# A minibinder for a putative endonuclease from Ignavibacteria

Target sequence: MKEYYVYILQSMNNDKTYVGQTENLERRLKEHNSGKTSYTAKYVPWKIVYFEKYSTREESLKREKYLKSSAGRRFIKVLLNTNCPGSSVDRAAVS

Starting binder: NRRSRRRAEAARRALLRRLSRATMSSGDGASIGAAMSEAVEILQSGEPPARLARRVERVLDRRLADLPELRREAKRAFARIFFQ

Structure prediction before any mutation:
Amino acid sequence: MKEYYVYILQSMNNDKTYVGQTENLERRLKEHNSGKTSYTAKYVPWKIVYFEKYSTREESLKREKYLKSSAGRRFIKVLLNTNCPGSSVDRAAVS
Amino acid sequence: NRRSRRRAEAARRALLRRLSRATMSSGDGASIGAAMSEAVEILQSGEPPARLARRVERVLDRRLADLPELRREAKRAFARIFFQ
Repeated sequence: MKEYYVYILQSMNNDKTYVGQTENLERRLKEHNSGKTSYTAKYVPWKIVYFEKYSTREESLKREKYLKSSAGRRFIKVLLNTNCPGSSVDRAAVS
Repeated sequence: NRRSRRRAEAARRALLRRLSRATMSSGDGASIGAAMSEAVEILQSGEPPARLARRVERVLDRRLADLPELRREAKRAFARIFFQ
């Protein structure tokens, strides 16, 4: 049975987040961190901070579209403020 | 009032923390993701506290019907803070 993932990346060096869909989380994360994907290369390295699993591609793409919408961005802010205290300011990176 | 809003915000954070850990440790992301999104929308609606609580609990009962242990844990995490 094929599995589809919707995921959220957070840059380890700043506040940037990225929403994507894939059939293989580990492969996709490595691709983002290799610097070969144009947008995400600017903010490497990335970590997966959240994902959801789906049994159909249609459902996963629908969820990805939602998470990329303004309502989804608001949900992501709430989610990441819960799971990543101080995410707007990384104390190790603050000058 | 400010105390009510702070409790709702804290309860939302506790609920999301519990559910996001569960979604990343299991294959039930579709149900858990929907529960989180709907709960956030309800808790940001501005409705009176009692109505918010009933609506959140109905979402958890519906979306997590097949995950009874998680449903109970999520309801406890939410209620412990929201009704303090």

All structures and binding effects described here are computed by a prediction model, not measured at the bench.

## Side chains along binder helices 1 and 2

The first mutant, p.Arg12Ala, shortens an arginine in binder helix 1 that rests against target Val78. Computed binding goes up, and the mutant becomes the working design. Ala12 has no lasting contact with the target, so the gain may come from placing a good helix former in an arginine-rich stretch and easing charge repulsion there.

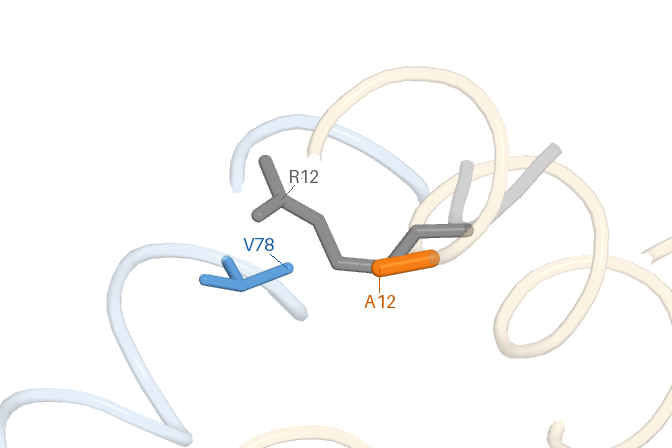
Close-up of p.Arg12Ala beside target Val78, with the old side chain in gray, the new one in orange and the target's residues in blue. Each close-up shows one of several predicted models, with close polar atoms joined by dashes; the text follows the consensus of the predictions, so the two can differ.

In helix 2, p.Ser37Trp replaces a serine that hydrogen-bonds to target Arg63 and lies against Tyr66. The predicted effect is strongly negative. The model cannot place this mutant on the target with confidence, probably because the indole ring needs far more room than the serine occupies.

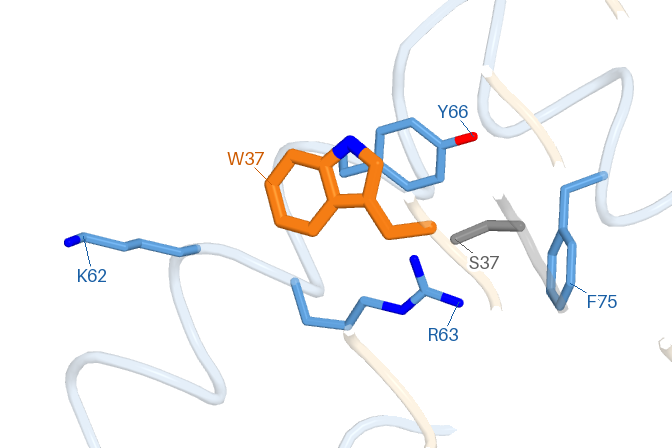
The p.Ser37Trp swap with target Lys62, Arg63, Tyr66 and Phe75.

Also in helix 2, p.Ala39Leu changes a residue with no regular target contact. This mutant is superior by the score, and the swap joins Ala12 in the working design. Leu39 stays clear of the target too, but binder Gln44 now meets target Val78. The benefit appears indirect, perhaps through better packing within the binder.

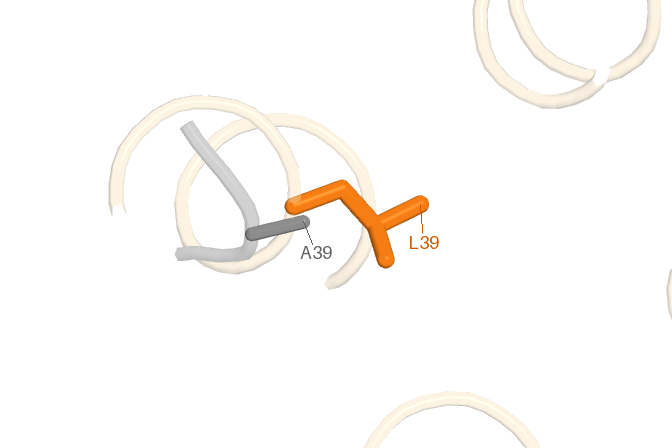
The p.Ala39Leu swap, with no target residue near enough to be drawn.

The swap p.Met24Gln alters a helix 1 methionine that sits on Tyr50 and Phe51 in a target strand. It is disfavored by the calculation. Gln24 keeps the Phe51 contact and gives up Tyr50. Although similar in length, glutamine ends in a polar amide, which likely suits this aromatic surface less well than a thioether does.

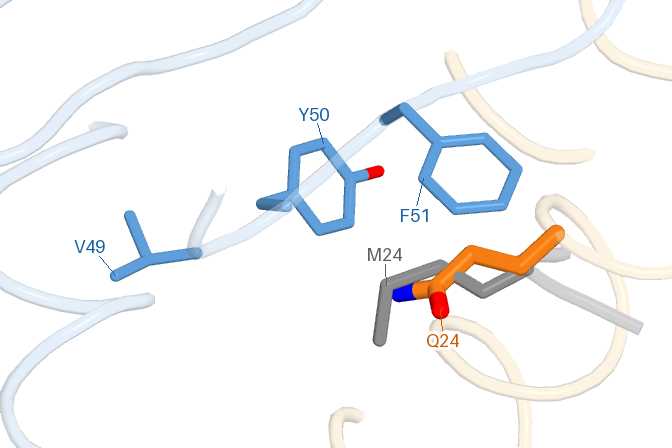
The p.Met24Gln swap with target Val49, Tyr50 and Phe51.

With p.Leu16Val, the change falls on a helix 1 leucine that grazes target Val78 and Thr82. Computed binding goes down. Val16 makes only light contact, now with Leu79 and Thr82. Valine is shorter and branches at the beta carbon, so it may both reach less well and weaken the helix.

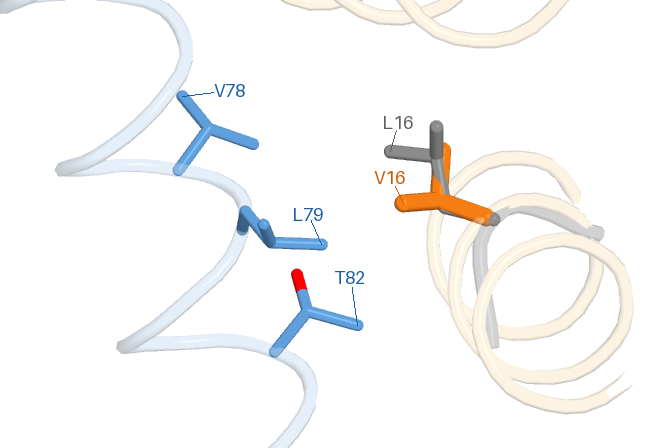
The p.Leu16Val swap with target Val78, Leu79 and Thr82.

Binder Val40, in helix 2, nestles against target Phe75 and Val78, and p.Val40Pro puts a proline there. The swap is predicted to impair binding severely, and no reliable arrangement of the complex emerges. Proline lacks the backbone NH needed for helical hydrogen bonding and probably distorts the helix where it meets this hydrophobic patch.

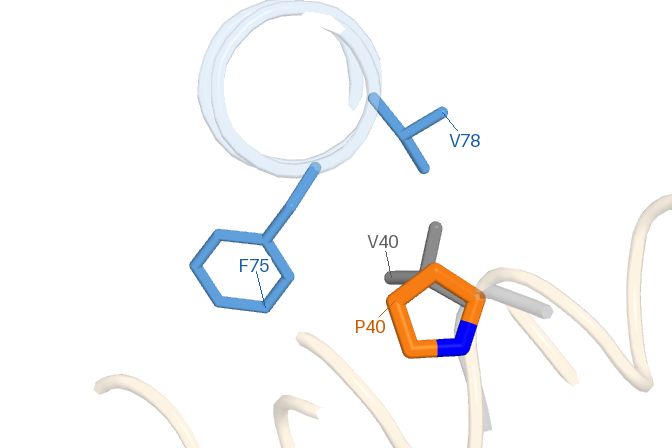
The p.Val40Pro mutant laid onto the working design's pose, with target Phe75 and Val78.

## The binder loop and its flanks, facing the target strands

Near the start of helix 2, p.Gly29Arg replaces a glycine whose backbone hydrogen-bonds to the backbone of target Lys53 and also to Tyr54. The mutant is far inferior by the score. Both bonds disappear, and Arg29 merely brushes Lys53. A long side chain probably prevents the close approach that glycine allows, and its positive charge is a poor match for the lysine.

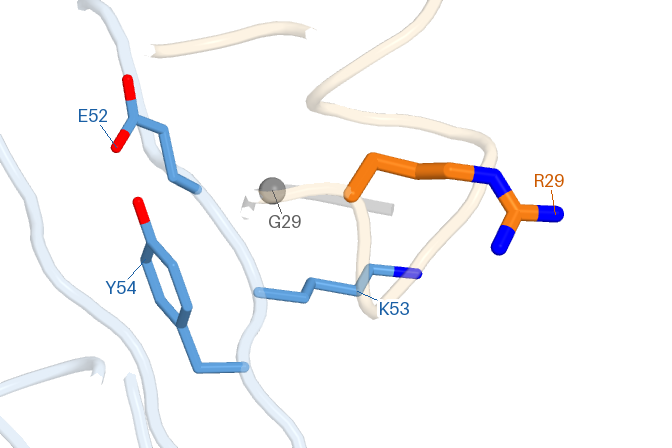
The p.Gly29Arg swap with target Glu52, Lys53 and Tyr54.

One residue earlier, p.Asp28Gly removes a loop aspartate that lightly touches target Lys53. The predicted effect is negative. Gly28 has no persistent contact, and neighboring binder Gly29 loses its hydrogen bonds to target Lys53 and Tyr54. Aspartate often caps the start of a helix, so it may hold Gly29 in position, while a glycine loosens the loop.

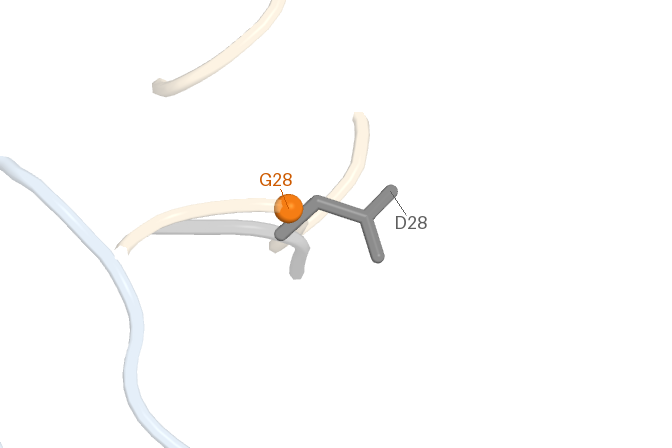
The p.Asp28Gly swap, with no target residue within drawing range.

The mutant p.Met24Phe returns to the binder methionine on target Tyr50 and Phe51. Computed binding goes down sharply. Phe24 contacts Val49 as well as both aromatic residues, and binder Thr23 picks up target Glu52, but binder Gly29 loses its bond to Tyr54. The rigid ring may shift the nearby loop out of place. Together with the glutamine result, this suggests that the site prefers a side chain that is both nonpolar and flexible.

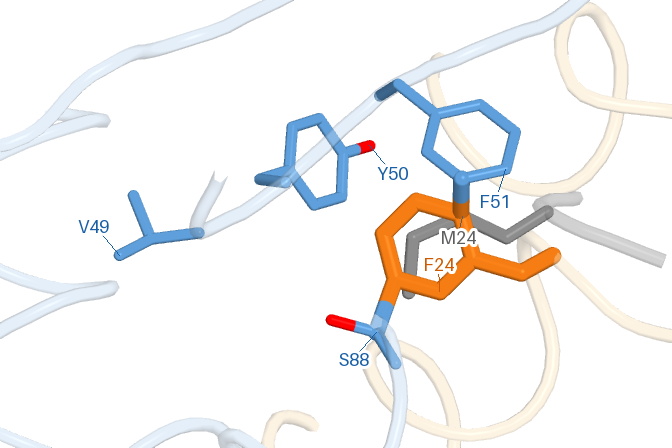
The p.Met24Phe swap with target Val49, Tyr50, Phe51 and Ser88.

Next door in helix 1, p.Thr23Ala trims a threonine that leans on target Tyr50. The calculation favors the swap, and it is carried forward with Ala12 and Leu39. Ala23 keeps the Tyr50 contact. Its methyl group probably fits a tight space more easily, and alanine supports a helix better than threonine does.

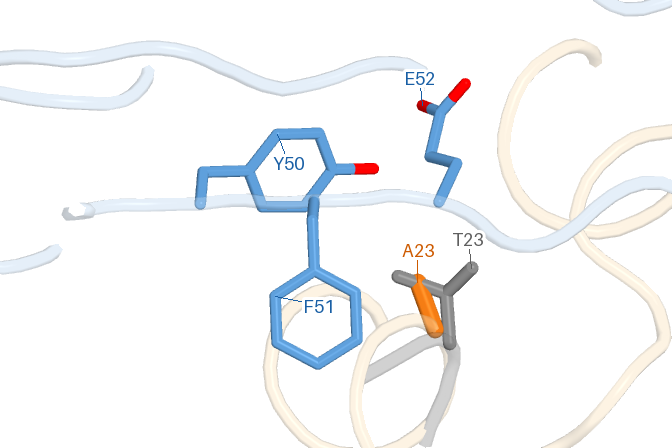
The p.Thr23Ala swap with target Tyr50, Phe51 and Glu52.

In the loop, p.Gly27Asp adds a charge where a glycine only skims target Lys53. Computed binding is about level, so the working design keeps Gly27. The aspartate forms a salt bridge with Lys53 but also comes close to the negatively charged target Glu3, and the attraction and repulsion may cancel.

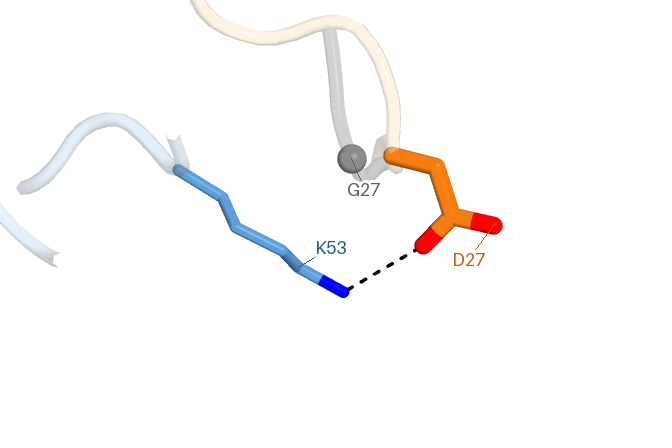
The p.Gly27Asp swap with target Lys53.

The swap p.Ala23Arg puts a long, charged side chain in place of the binder alanine against target Tyr50. It is heavily disfavored by the calculation, which finds no dependable docking position. The size of arginine is the likely problem, consistent with little room between helix 1 and the target strand.

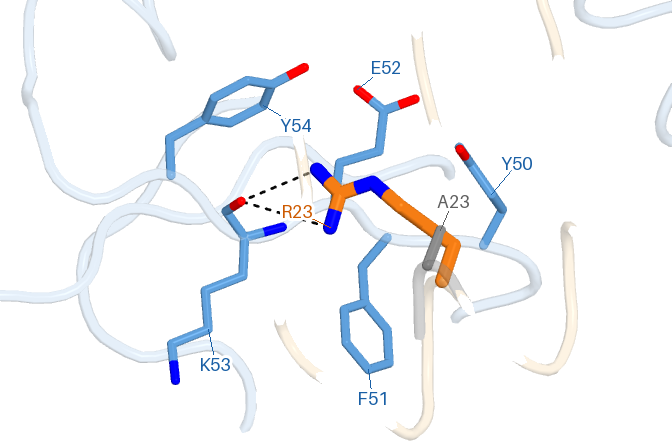
The p.Ala23Arg swap with target Tyr50, Phe51, Glu52, Lys53 and Tyr54.

## Binder helix faces near target Thr82, Tyr50 and Arg63

In helix 1, p.Arg17Lys exchanges an arginine lying on target Thr82 for another basic residue. The predicted effect is neutral, and Arg17 stays. Lys17 makes glancing contact with Thr82 and Asn83, which suggests that the guanidinium group is not essential here.

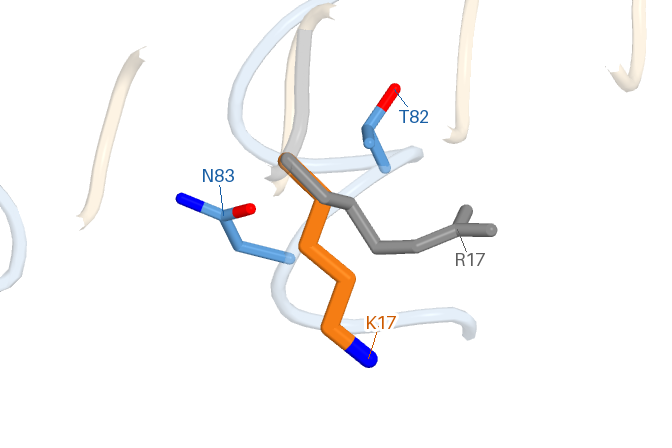
The p.Arg17Lys swap with target Thr82 and Asn83.

The mutant p.Gly33Trp changes a helix 2 glycine whose backbone hydrogen-bonds to target Arg63. It is predicted to impair binding greatly, and the binder's placement becomes uncertain. The helix runs close to the target here, and tryptophan probably cannot fit without forcing the two apart.

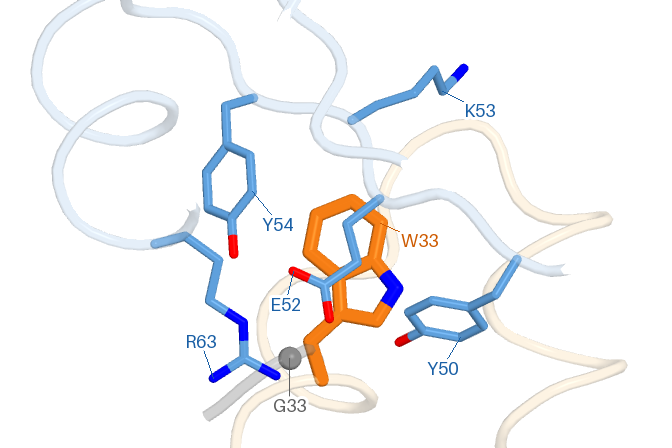
The p.Gly33Trp swap with target Tyr50, Glu52, Lys53, Tyr54 and Arg63.

With p.Ala23Asn, a polar amide replaces the binder methyl group resting on target Tyr50. This mutant is much inferior by the score. Asn23 hydrogen-bonds to Tyr50, while binder Leu16 gains contact with target Leu79 and binder Gln44 with target Arg74. These added contacts do not explain the drop. Asparagine is a weak helix former and, like threonine and arginine, larger and more polar than alanine, so it may be hard to accommodate.

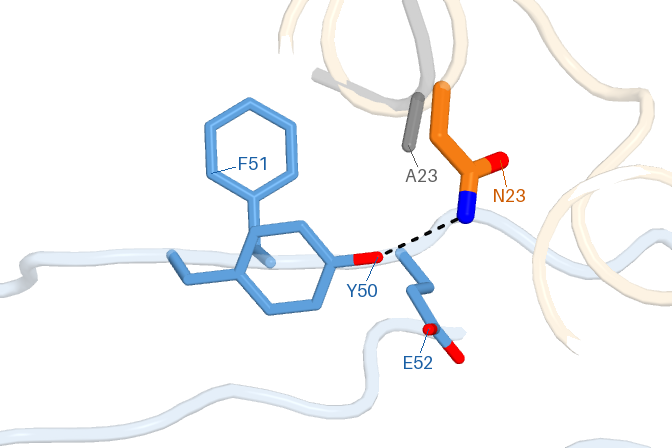
The p.Ala23Asn swap with target Tyr50, Phe51 and Glu52.

The swap p.Gly33Ser adds a small side chain to the binder glycine that bonds to target Arg63 through its backbone. Computed binding is essentially unchanged, and Gly33 is retained. Ser33 trades that bond for one to Tyr54 and a contact with Glu52. Binder Asp28 also gains hydrogen bonds to target Ser55, and binder Leu16 reaches target Leu79. The site seems to have room for serine though not for tryptophan, but the rearranged contacts bring no net predicted gain.

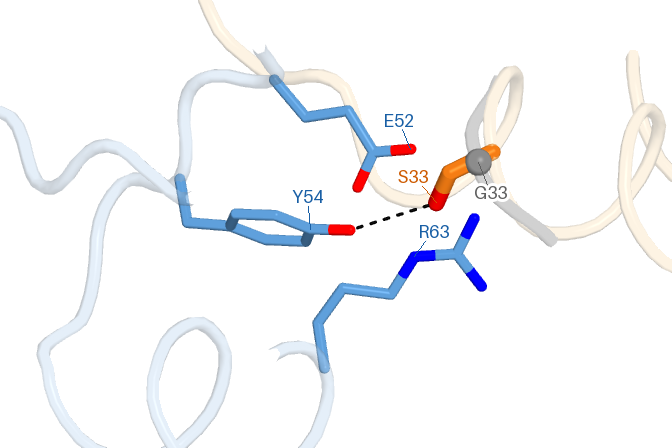
The p.Gly33Ser swap with target Glu52, Tyr54 and Arg63.

One helical turn along, p.Ser37Leu replaces the binder serine that bonds to target Arg63 and touches Tyr66. The predicted effect is steeply negative, with no trustworthy model of the complex. Leucine, like tryptophan, adds bulk and removes the hydroxyl, so crowding, loss of the hydrogen bond or both could be responsible.

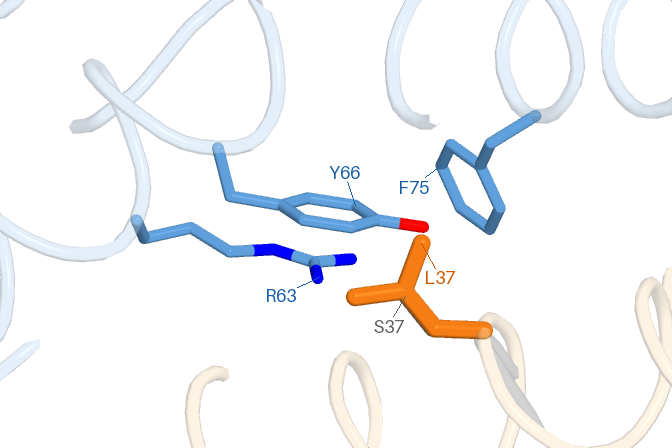
The p.Ser37Leu mutant laid onto the working design's pose, with target Arg63, Tyr66 and Phe75.

Early in helix 2, p.Ala30Met lengthens a residue that abuts target Tyr54. The calculation rates the mutant about equal to the working design, which keeps Ala30. Met30 holds on to Tyr54 and extends to Glu59. There appears to be space here, though laying a nonpolar chain against a charged residue may add little.

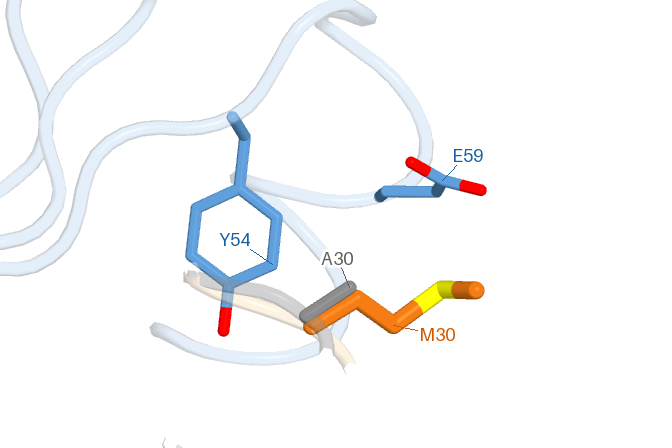
The p.Ala30Met swap with target Tyr54 and Glu59.

The mutant p.Leu16Thr revisits the helix 1 leucine in light contact with target Val78 and Thr82. Computed binding goes down by a wide margin. Thr16 sits against Val78 and Leu79, but the hydrogen bonds from binder Arg13 to target Thr82 and from binder Ser20 to target Asn83 are lost. Threonine shares valine's beta branch and adds a hydroxyl beside nonpolar residues, which may unsettle this stretch of helix more than valine does.

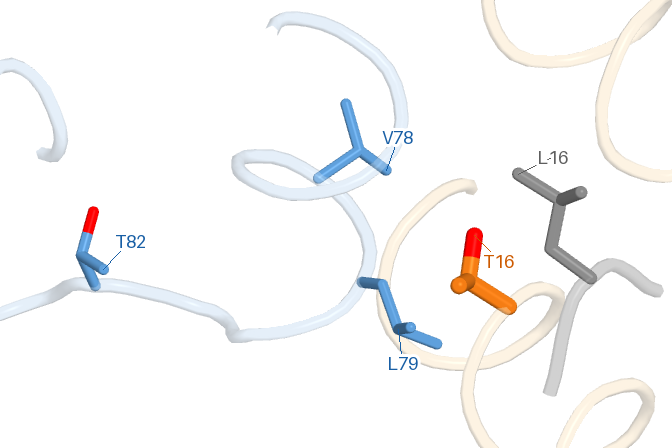
The p.Leu16Thr swap with target Val78, Leu79 and Thr82.

## The whole interface

The best design overall carries p.Arg12Ala, p.Thr23Ala and p.Ala39Leu. It is far superior to the starting binder by the score, and its interface is predicted with confidence.

Final binder: NRRSRRRAEAAARALLRRLSRAAMSSGDGASIGAAMSELVEILQSGEPPARLARRVERVLDRRLADLPELRREAKRAFARIFFQ

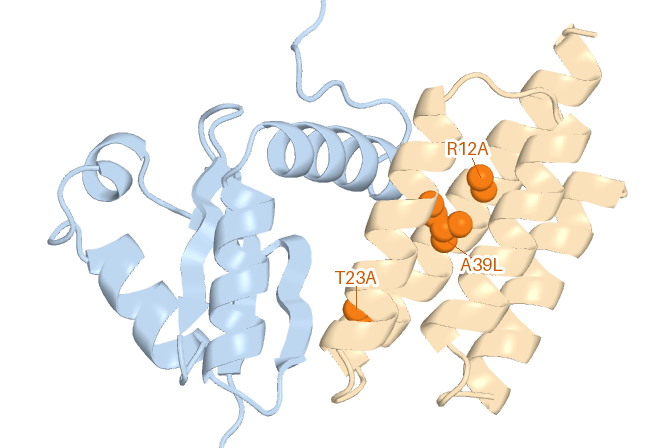
The whole final complex, with the target in pale blue, the binder in pale orange and the side chains that differ from the start as orange spheres.

The predictions favor a binder that covers the target's nonpolar patches with moderately sized hydrophobic side chains: Met24 on target Tyr50 and Phe51, Met36 on Tyr50 and Phe75, and Val40 on Phe75 and Val78. They also favor leucine at binder position 16 over valine or threonine. Hydrogen bonds from binder Arg13 to target Thr82 and from binder Ser20 to target Asn83 complete the helix 1 face, although those two positions and Met36 are not varied here.

Where the chains come closest, the calculation prefers small binder residues: alanine at 23 against target Tyr50, glycine at 29 for backbone bonds to Lys53 and Tyr54, glycine or serine at 33, and serine at 37 for Arg63 and Tyr66. Binder Asp28, Ala12 and Leu39 appear to help indirectly, while positions 17, 27 and 30 tolerate the swaps tried.

The predictions argue against bulk at binder positions 23, 29, 33 and 37, an amide or aromatic ring at 24, glycine at 28 and proline at 40. On this target, extra contacts alone do not reliably raise computed binding, and the favored designs keep the close fit and the backbone hydrogen bonds of Gly29.